# Editing a nanobody against a cyanobacterial WGR domain-containing protein

This site posed a mixed chemical problem. Its strands displayed aliphatic side chains and an arginine, while its loops offered serines and backbone groups. A binder had to cover the nonpolar surface while finding partners for the polar groups it removed from water.

The target was a WGR domain-containing protein from Cyanobacteriota, possibly a single domain of it: MTSYTISQNSSQLYKNYLIVTRFARAWWWATVIDPSGIELTQGIFCHAEGQSSPREAIERAQRDIDTFDRHQGFYSSGH

The starting binder was a nanobody (VHH): EVQLQASGGGLVQPGGSLRLSCAASGITSEILLMSWYRQAPGKQREVVATINGNGTKLYQDSVEGRFTISRDMAKNTVYLQMNSLKPEDTAVYFCNALIDEGPVRNYWGQGTQVTVSS

Co-folded model of the target and the binder:
């Protein structure tokens, strides 16, 4: 065993989005996948700074989803 | 190259069961998540079930209790056992893999048709 950092892969469904954490560049990050399976990487999902724990990365992603879903909910209801 | 091969679809009566399989090949990096999605005619594709690298399973509310995702790590294969099938489960089912290759990469298999009809 040569790894000093054990990658912890946390995943959850939040409002039908997938949130998957990973440890990269000394920080925790969350990958957000929309309900249809498309990774969201632009706008409010684009972050310059990582988080100190998987939980914090998830919580940030949940807030991002809440903001994004609010705007998408309005737009989607018009179709 | 990563390839996902889904199979096991078919026609079944309401209340019946089917087992879908998704075999992955060409994997050289850590799989973060494997998932089943489905798309019914005229509807947006939606997540059905996921299983991550440590074996944690997640389900869409509408299938929880009826569907079970599992994997065979030796074969790099993921299964979806679908029980108590309903007409609203009719869809094309797709296998998906999220792989950490440095950048995270998202891979899709070809769909397999599941039809639940009298």
């Amino acid at each position: 065993m040569t790894s000093y950092t054990i990658s912890q892969n946390s995943s959850q469904l939040y409002k039908n989005y997938l949130i998957v954490t990973r440890f990269a560049r000394a920080w925790w990050w969350a990958t957000v996948i929309d309900p249809s399976g498309i990774e969201l990487t632009q706008g409010i999902f684009c972050h310059a700074e990582g988080q100190s724990s998987p939980r914090e990365a998830i919580e940030r992603a949940q807030r991002d989803i809440d903001t994004f879903d609010r705007h998408q909910g309005f737009y989607s209801s018009g179709h | 190259e990563v390839q996902l091969q889904a199979s096991g679809g078919g026609l079944v009566q309401p209340g019946g069961s089917l087992r879908l399989s998704c075999a992955a090949s060409g994997i050289t990096s850590e799989i973060l998540l494997m998932s089943w999605y489905r798309q019914a005619p005229g509807k947006q594709r939606e997540v059905v079930a996921t299983i991550n690298g440590n074996g944690t399973k997640l389900y869409q509310d509408s299938v929880e209790g009826r569907f079970t995702i599992s994997r065979d790590m030796a074969k790099n294969t993921v299964y979806l056992q679908m029980n108590s099938l309903k007409p609203e489960d009719t869809a094309v089912y797709f296998c998906n893999a999220l792989i950490d290759e440095g950048p995270v990469r998202n891979y899709w298999g070809q769909g397999t048709q599941v039809t639940v009809s009298s």

All structures and binding effects described here were computed rather than measured. Residues are numbered sequentially along each chain, without an antibody numbering scheme.

Initially, the binder's first two binding loops, CDR1 and CDR2, met target Asn9, Ser11 to Leu13, and Leu18. CDR3 reached target Val20, Arg22 and Gly37, and the framework lay against target Pro35 to Gly37. Each candidate was made by editing the parent sequence, meaning the best binder so far, and was compared with it.

## Leu58→Asn

Modelled with the target, the Leu58→Asn candidate seemed no different as a binder. In CDR2, leucine had rested against target Ser11, Gln12 and Leu13. Asparagine kept the latter two contacts and hydrogen-bonded to the serine's side chain and backbone, perhaps only repaying the cost of desolvating its amide. The edit was not retained.

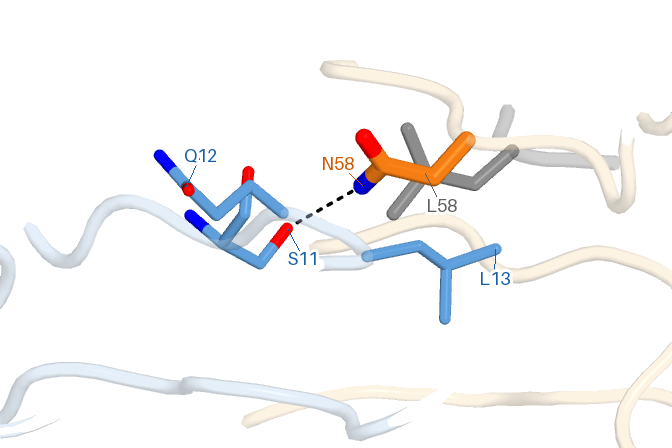
Leu58→Asn, with the old side chain gray, the new one orange, and target Ser11, Gln12 and Leu13 blue. Dashes in these pictures mark polar contacts in a single prediction; only those that persist from model to model count as bonds in the text.

## Leu32→Phe, Thr50→Gly, Tyr59→Phe and Gly102→Pro

Given these four edits, binding was expected to be greatly diminished. Binder Leu32 had made a backbone hydrogen bond to target Asn9, and binder Thr50 had covered target Leu18; the other two positions had contributed little contact. No reliable pose emerged to explain the loss, and the parent sequence stood.

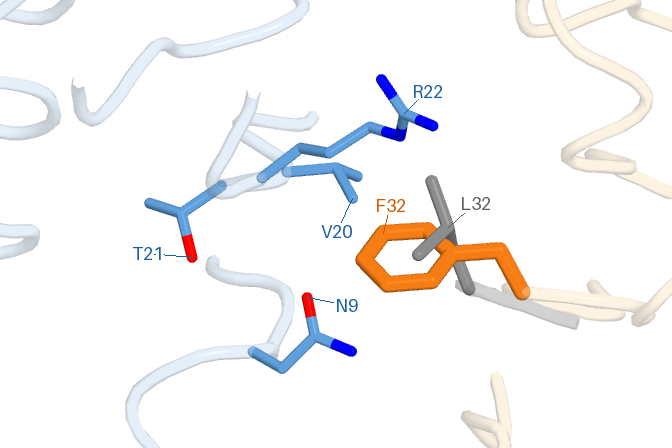
Leu32→Phe near target Asn9, Val20 and Arg22.

## Ser35→Gly, Asn54→Tyr, Leu58→Lys and Val104→Ala

Against the parent sequence, this candidate's predicted binding was judged far worse. The edits spanned all three CDRs, replacing residues that had, respectively, grazed target Leu18, bonded to target Asn9, covered target Ser11 to Leu13 and met target Arg22. The candidate could not be placed with confidence and was discarded, the cause unresolved.

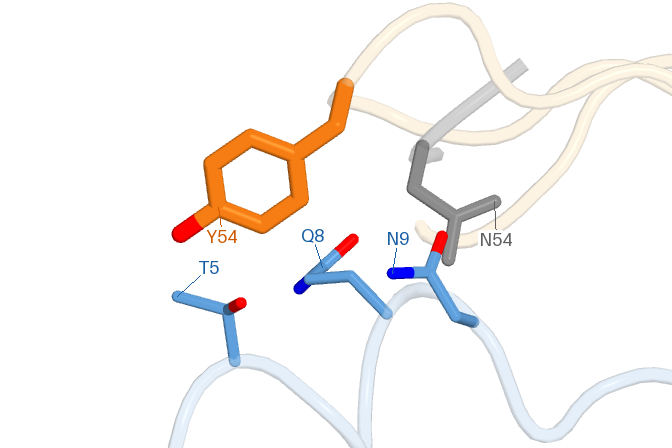
Asn54→Tyr near target Thr5, Gln8 and Asn9.

## Asn52→Asp

Put simply, Asn52→Asp was predicted to make the binder stick more tightly. The CDR2 asparagine had hydrogen-bonded to target Ser11. Aspartate kept that bond, added another to the serine's backbone and settled against the residue. A carboxylate offers two acceptor oxygens at almost the same size, which plausibly suited the neighbouring hydroxyl and backbone NH. The edit was carried forward.

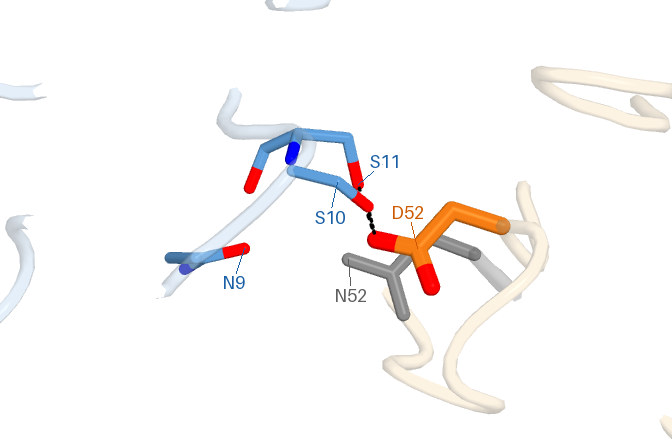
Asn52→Asp beside target Asn9, Ser10 and Ser11.

## Leu32→Val and Leu58→Val

With these two valines, computed affinity fell far below that of the parent sequence. Binder position 32 lost its packing against target Arg22 and only brushed target Asn9 and Val20. Binder position 58 kept target Leu13 but lost target Ser11 and Gln12. Valine probably lacked the reach, although neither edit was isolated. Both were dropped.

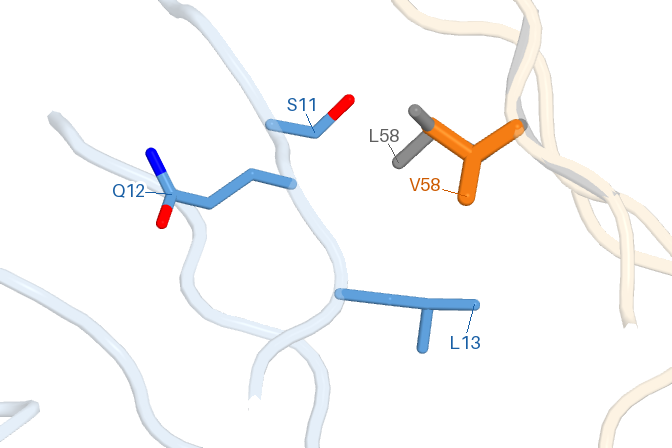
Leu58→Val beside target Ser11 to Leu13, with the old binder superimposed on the new pose.

## Asp52→His

The modelled Asp52→His candidate appeared to be a much weaker binder. Histidine lay against target Ser10 and made neither of aspartate's bonds to target Ser11. The backbone bond between binder Val47 and target Pro35 also vanished, suggesting that the bulky ring disturbed the fit beyond CDR2. Aspartate stayed.

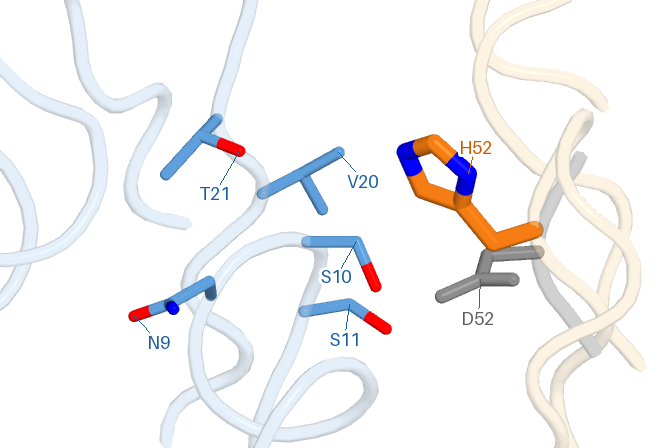
Asp52→His among target Asn9 to Ser11, Val20 and Thr21.

## Asp52→Gln and Tyr59→Asn

Given this pair of CDR2 edits, much poorer binding was expected. Binder Gln52 still bonded to target Ser11, but its bond to the target backbone moved to Asn9. Binder position 59 merely grazed target Leu13 before and after. The longer, uncharged glutamine was a plausible but unproven cause, and the pair was rejected.

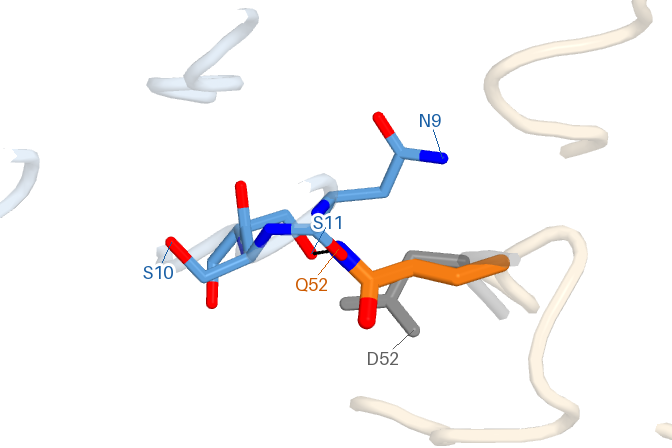
Asp52→Gln beside target Asn9, Ser10 and Ser11.

## Leu98→Met and Val104→Arg

Compared with the parent sequence, this candidate's computed binding was judged worse. In CDR3, position 98 moved from target Val20 to target Ile33. Binder Arg104 gained a hydrogen bond to target Thr31 and a salt bridge to target Glu39, but placed positive charge beside target Arg22, where valine had packed. Repulsion and lost packing may have outweighed the gains. Neither edit was kept.

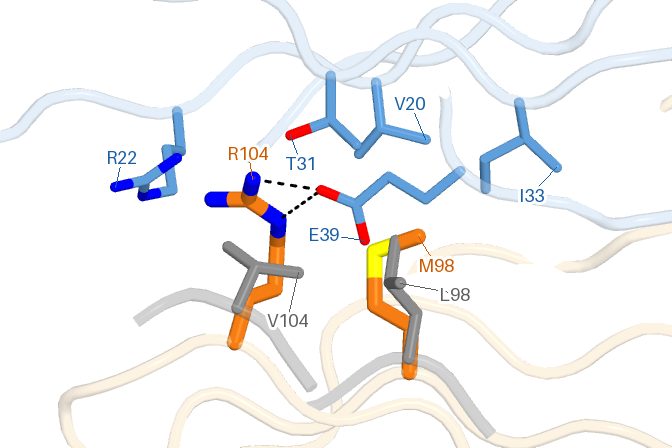
Val104→Arg and Leu98→Met among target Val20, Arg22, Thr31, Ile33 and Glu39.

## Asn54→Gly and Asp100→Gly

In short, these glycines were predicted to leave the binder sticking about as before. Both original side chains had only marginal contacts in the parent sequence, so their removal probably cost little. Binder Gly102 gained a backbone hydrogen bond to target Arg22 without evident benefit. The parent sequence stood.

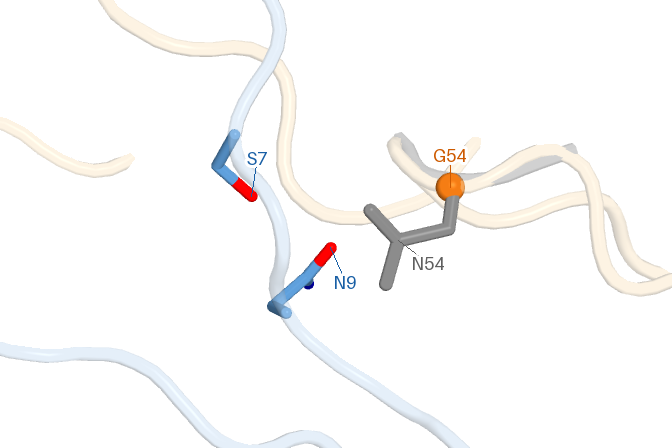
Asn54→Gly near target Ser7 and Asn9, with the old binder superimposed on the new pose.

## Asp52→Arg and Asp100→Glu

With both aspartates replaced, predicted affinity decreased sharply. Binder Asp100 had scarcely met target Arg22, whereas binder Asp52 had bonded twice to target Ser11. A long, cationic donor would be a poor substitute for that short acceptor, but without a dependable pose this remained conjecture. Both edits were discarded.

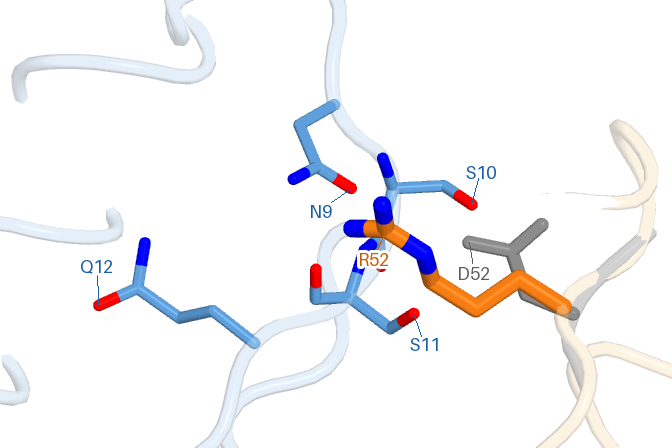
Asp52→Arg near target Asn9 to Gln12, with the candidate superimposed on the earlier pose.

## Leu58→Asn and Asn106→Gln

Modelled in the complex, this candidate seemed a stronger binder. Binder Asn58 added a hydrogen bond to target Ser11 while still covering target Gln12 and Leu13, and binder Gln106 preserved the bond to the target Gly37 backbone. Elsewhere, binder Val47, Asn54 and Leu98 gained contacts with target Leu13, Ser7 and Ile33, respectively. Leu58→Asn alone had been neutral, so the gain may have required glutamine or the neighbouring binder Asp52. Both edits were carried forward.

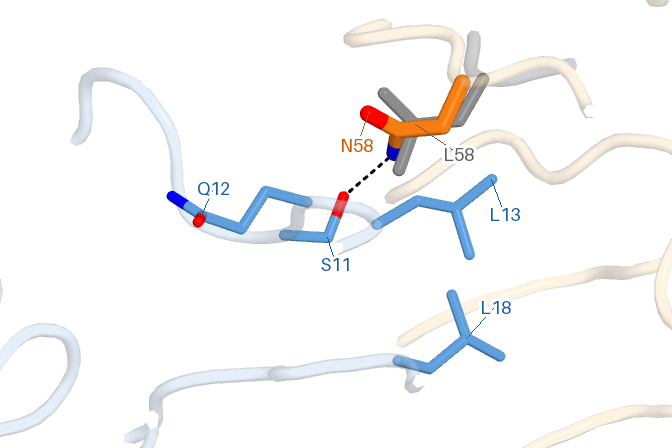
Leu58→Asn beside target Ser11 to Leu13 and Leu18.

## Asn54→Gly and Gln106→Leu

Given these two edits, improved binding was expected. Glycine gave up hydrogen bonds to target Ser7 and Ser10, and leucine exchanged the bond to target Gly37 for nonpolar contact with target Ile33. Meanwhile, binder Leu32, Leu33 and Asp52 gained packing against target Arg22, Val20 and Ser10, respectively. A closer overall fit may have repaid the lost bonds. Both edits entered the parent sequence.

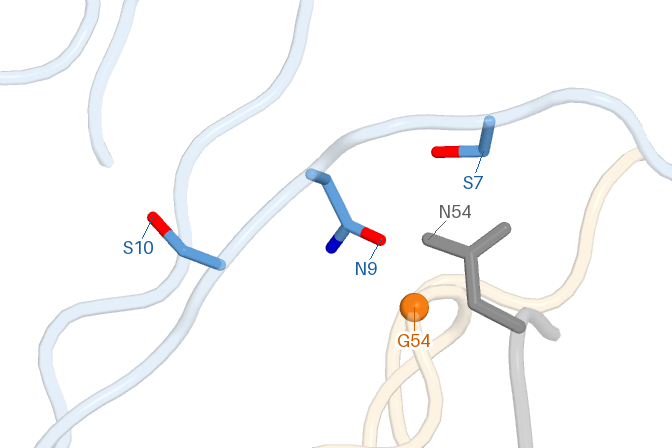
Asn54→Gly near target Ser7, Asn9 and Ser10.

## Val104→Pro

Set against the parent sequence, Val104→Pro was judged equivalent in predicted binding. Proline, also compact and nonpolar, leaned on target Arg22 as valine had. New contacts formed elsewhere with target Tyr4, Ser7 and Asn9, but binder Leu98 lost target Ile33, possibly offsetting them. The edit was not adopted.

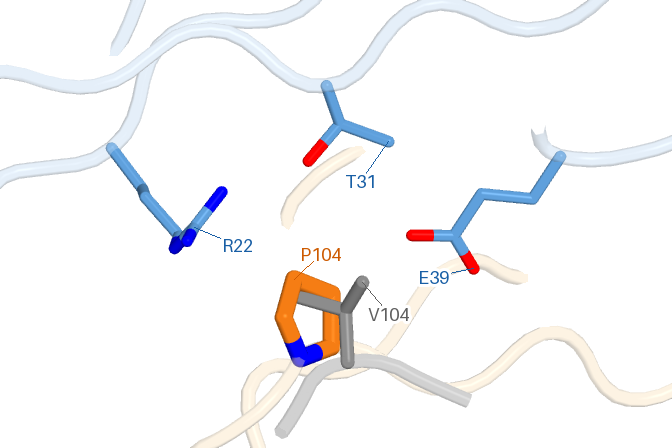
Val104→Pro near target Arg22, Thr31 and Glu39.

## Ile31→Gly, Leu33→Ala, Val104→Pro and Leu106→Gln

Put simply, these four edits were predicted to tighten binding. In CDR1, Ile31 had lacked any steady contact, whereas glycine formed backbone-to-backbone hydrogen bonds with target Thr5 and Ser7. Binder Ala33 kept target Val20 but released target Leu18. In CDR3, Pro104 stayed against target Arg22, and Gln106 traded target Ile33 for the bond to target Gly37.

Binder Ile27 and Glu30 also settled against target Tyr4 and Ser7. Smaller CDR1 side chains may have let the backbones approach, although no single edit could be credited. All four were carried forward.

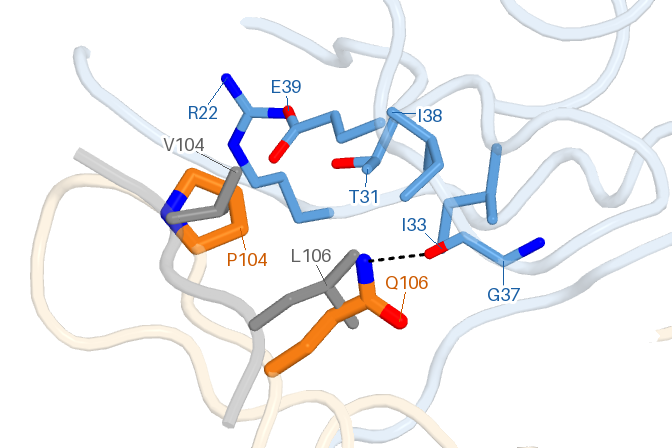
Leu106→Gln and Val104→Pro among target Arg22, Ile33, Gly37 and Glu39.

## Leu32→Gly and Asp52→Gln

For this pair, computed affinity dropped far below that of the parent sequence. Binder Gln52 reproduced aspartate's contacts, though without its charge. Binder Gly32 lost target Asn9 and Arg22, and neighbouring CDR1 contacts with target Tyr4 and Ser7 disappeared. A loosened CDR1 was one likely cause, but glutamine could have contributed. Neither edit was retained.

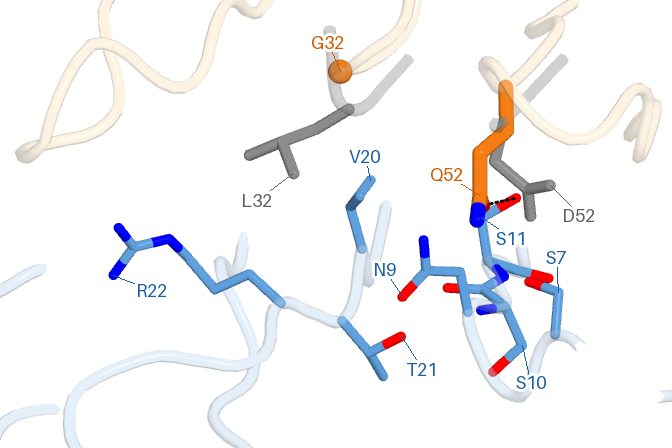
Asp52→Gln and Leu32→Gly near target Ser7, Asn9, Ser11 and Arg22.

## Leu32→Ala

In the modelled complex, Leu32→Ala seemed to give a weaker binder. Alanine lost both the packing against target Arg22 and the backbone bond to target Asn9, while binder Ile27 and Glu30 released target Tyr4 and Ser7. This isolated edit suggested that leucine's bulk helped position the surrounding loop. Leucine stayed.

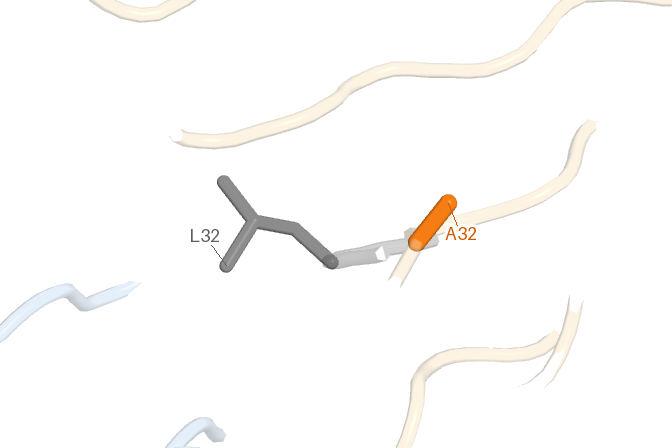
Leu32→Ala, with the old binder superimposed on the new pose.

## Gly31→Ile, Ala33→Leu, Asn58→Leu and Gln106→Asn

Given these four reversions, diminished binding was expected. Binder Ile31 touched target Tyr4 and Ile6 but forfeited glycine's backbone bonds, while binder Leu33 still met target Val20. Binder Leu58 and Asn106 lost the bonds to target Ser11 and Gly37, respectively. Added nonpolar bulk apparently did not replace these interactions, and the parent sequence stood.

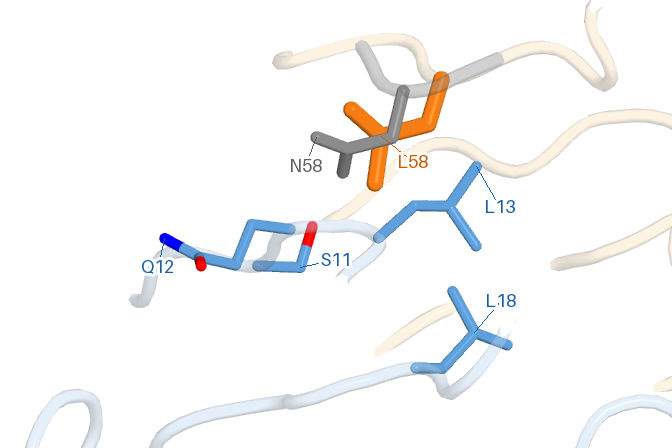
Asn58→Leu beside target Ser11 to Leu13 and Leu18.

## Ile27→Ser, Leu32→Arg, Thr56→Ile and Asn58→Leu

Against the parent sequence, this candidate's predicted binding was judged far worse. The pose shifted, leaving binder positions 27, 32 and 56 without steady contacts, and binder Leu58 could not hydrogen-bond to target Ser11. A new salt bridge between binder Asp100 and target Arg22 apparently failed to compensate. The edits could not be judged separately, and all were dropped.

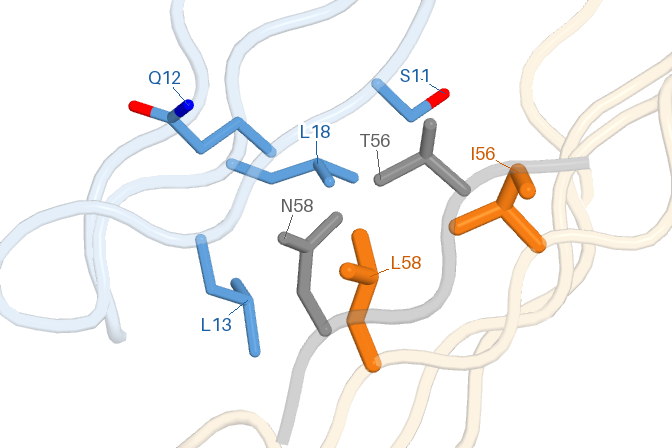
Asn58→Leu and Thr56→Ile near target Ser11 to Leu13 and Leu18.

## Gly54→Gln and Asp100→Ser

With these two edits, predicted affinity decreased. Binder Gly54 had bonded backbone to backbone with target Ser7 and Asn9, whereas glutamine only rested against that serine. Binder position 100 lost faint contacts with target Arg22 and Phe23, and CDR1 also lost contacts. Glycine may have permitted a closer backbone approach, though its role was not isolated. Neither edit was kept.

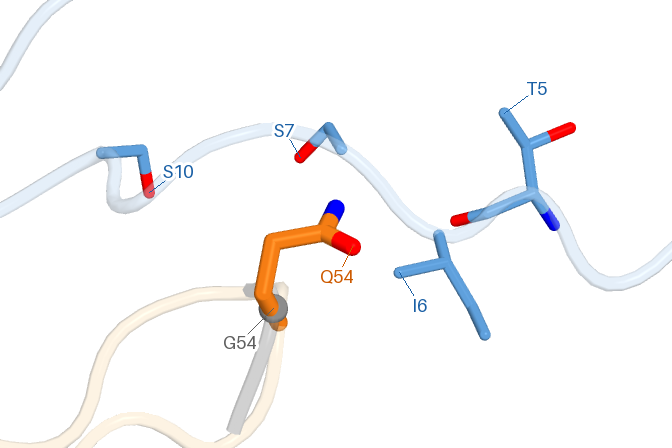
Gly54→Gln near target Thr5 to Ser7 and Ser10, with the old binder superimposed on the new pose.

## The resulting design and what the target favored

The best design carried Ile31→Gly, Leu33→Ala, Asn52→Asp, Asn54→Gly, Leu58→Asn, Val104→Pro and Asn106→Gln. It was predicted to bind far better than the starting nanobody, through a confidently modelled interface.

Its sequence was: EVQLQASGGGLVQPGGSLRLSCAASGITSEGLAMSWYRQAPGKQREVVATIDGGGTKNYQDSVEGRFTISRDMAKNTVYLQMNSLKPEDTAVYFCNALIDEGPPRQYWGQGTQVTVSS

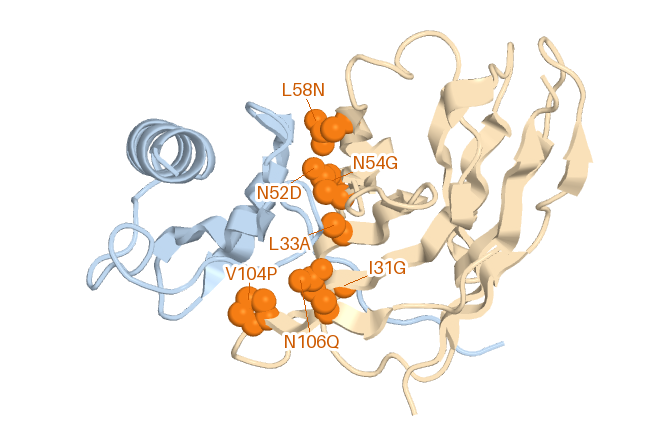
The final complex, with the target pale blue, the binder pale orange and side chains that differ from the start as orange spheres.

The predictions most clearly favored a short carboxylate at binder position 52, bonding to target Ser11, and leucine at binder position 32, against target Arg22. In combination with other edits, they favored glycines at binder positions 31 and 54 for backbone bonds to target Thr5, Ser7 and Asn9, a small residue at binder position 33, and amides at binder positions 58 and 106 for target Ser11 and Gly37.

On the target's strands, the favored design kept uncharged packing partners: binder Thr50 on target Leu18, binder Leu98 across target Val20, Thr31 and Ile33, and binder Pro104 on target Arg22, where valine had served comparably. Framework Tyr37, Arg45, Val47 and Trp108 held target Pro35 to Gly37.

The predictions disfavored enlarging binder position 52 or shortening binder Leu32. Less certainly, they disfavored bulk at binder position 54 and positive charge beside target Arg22, even when that charge gained a salt bridge elsewhere.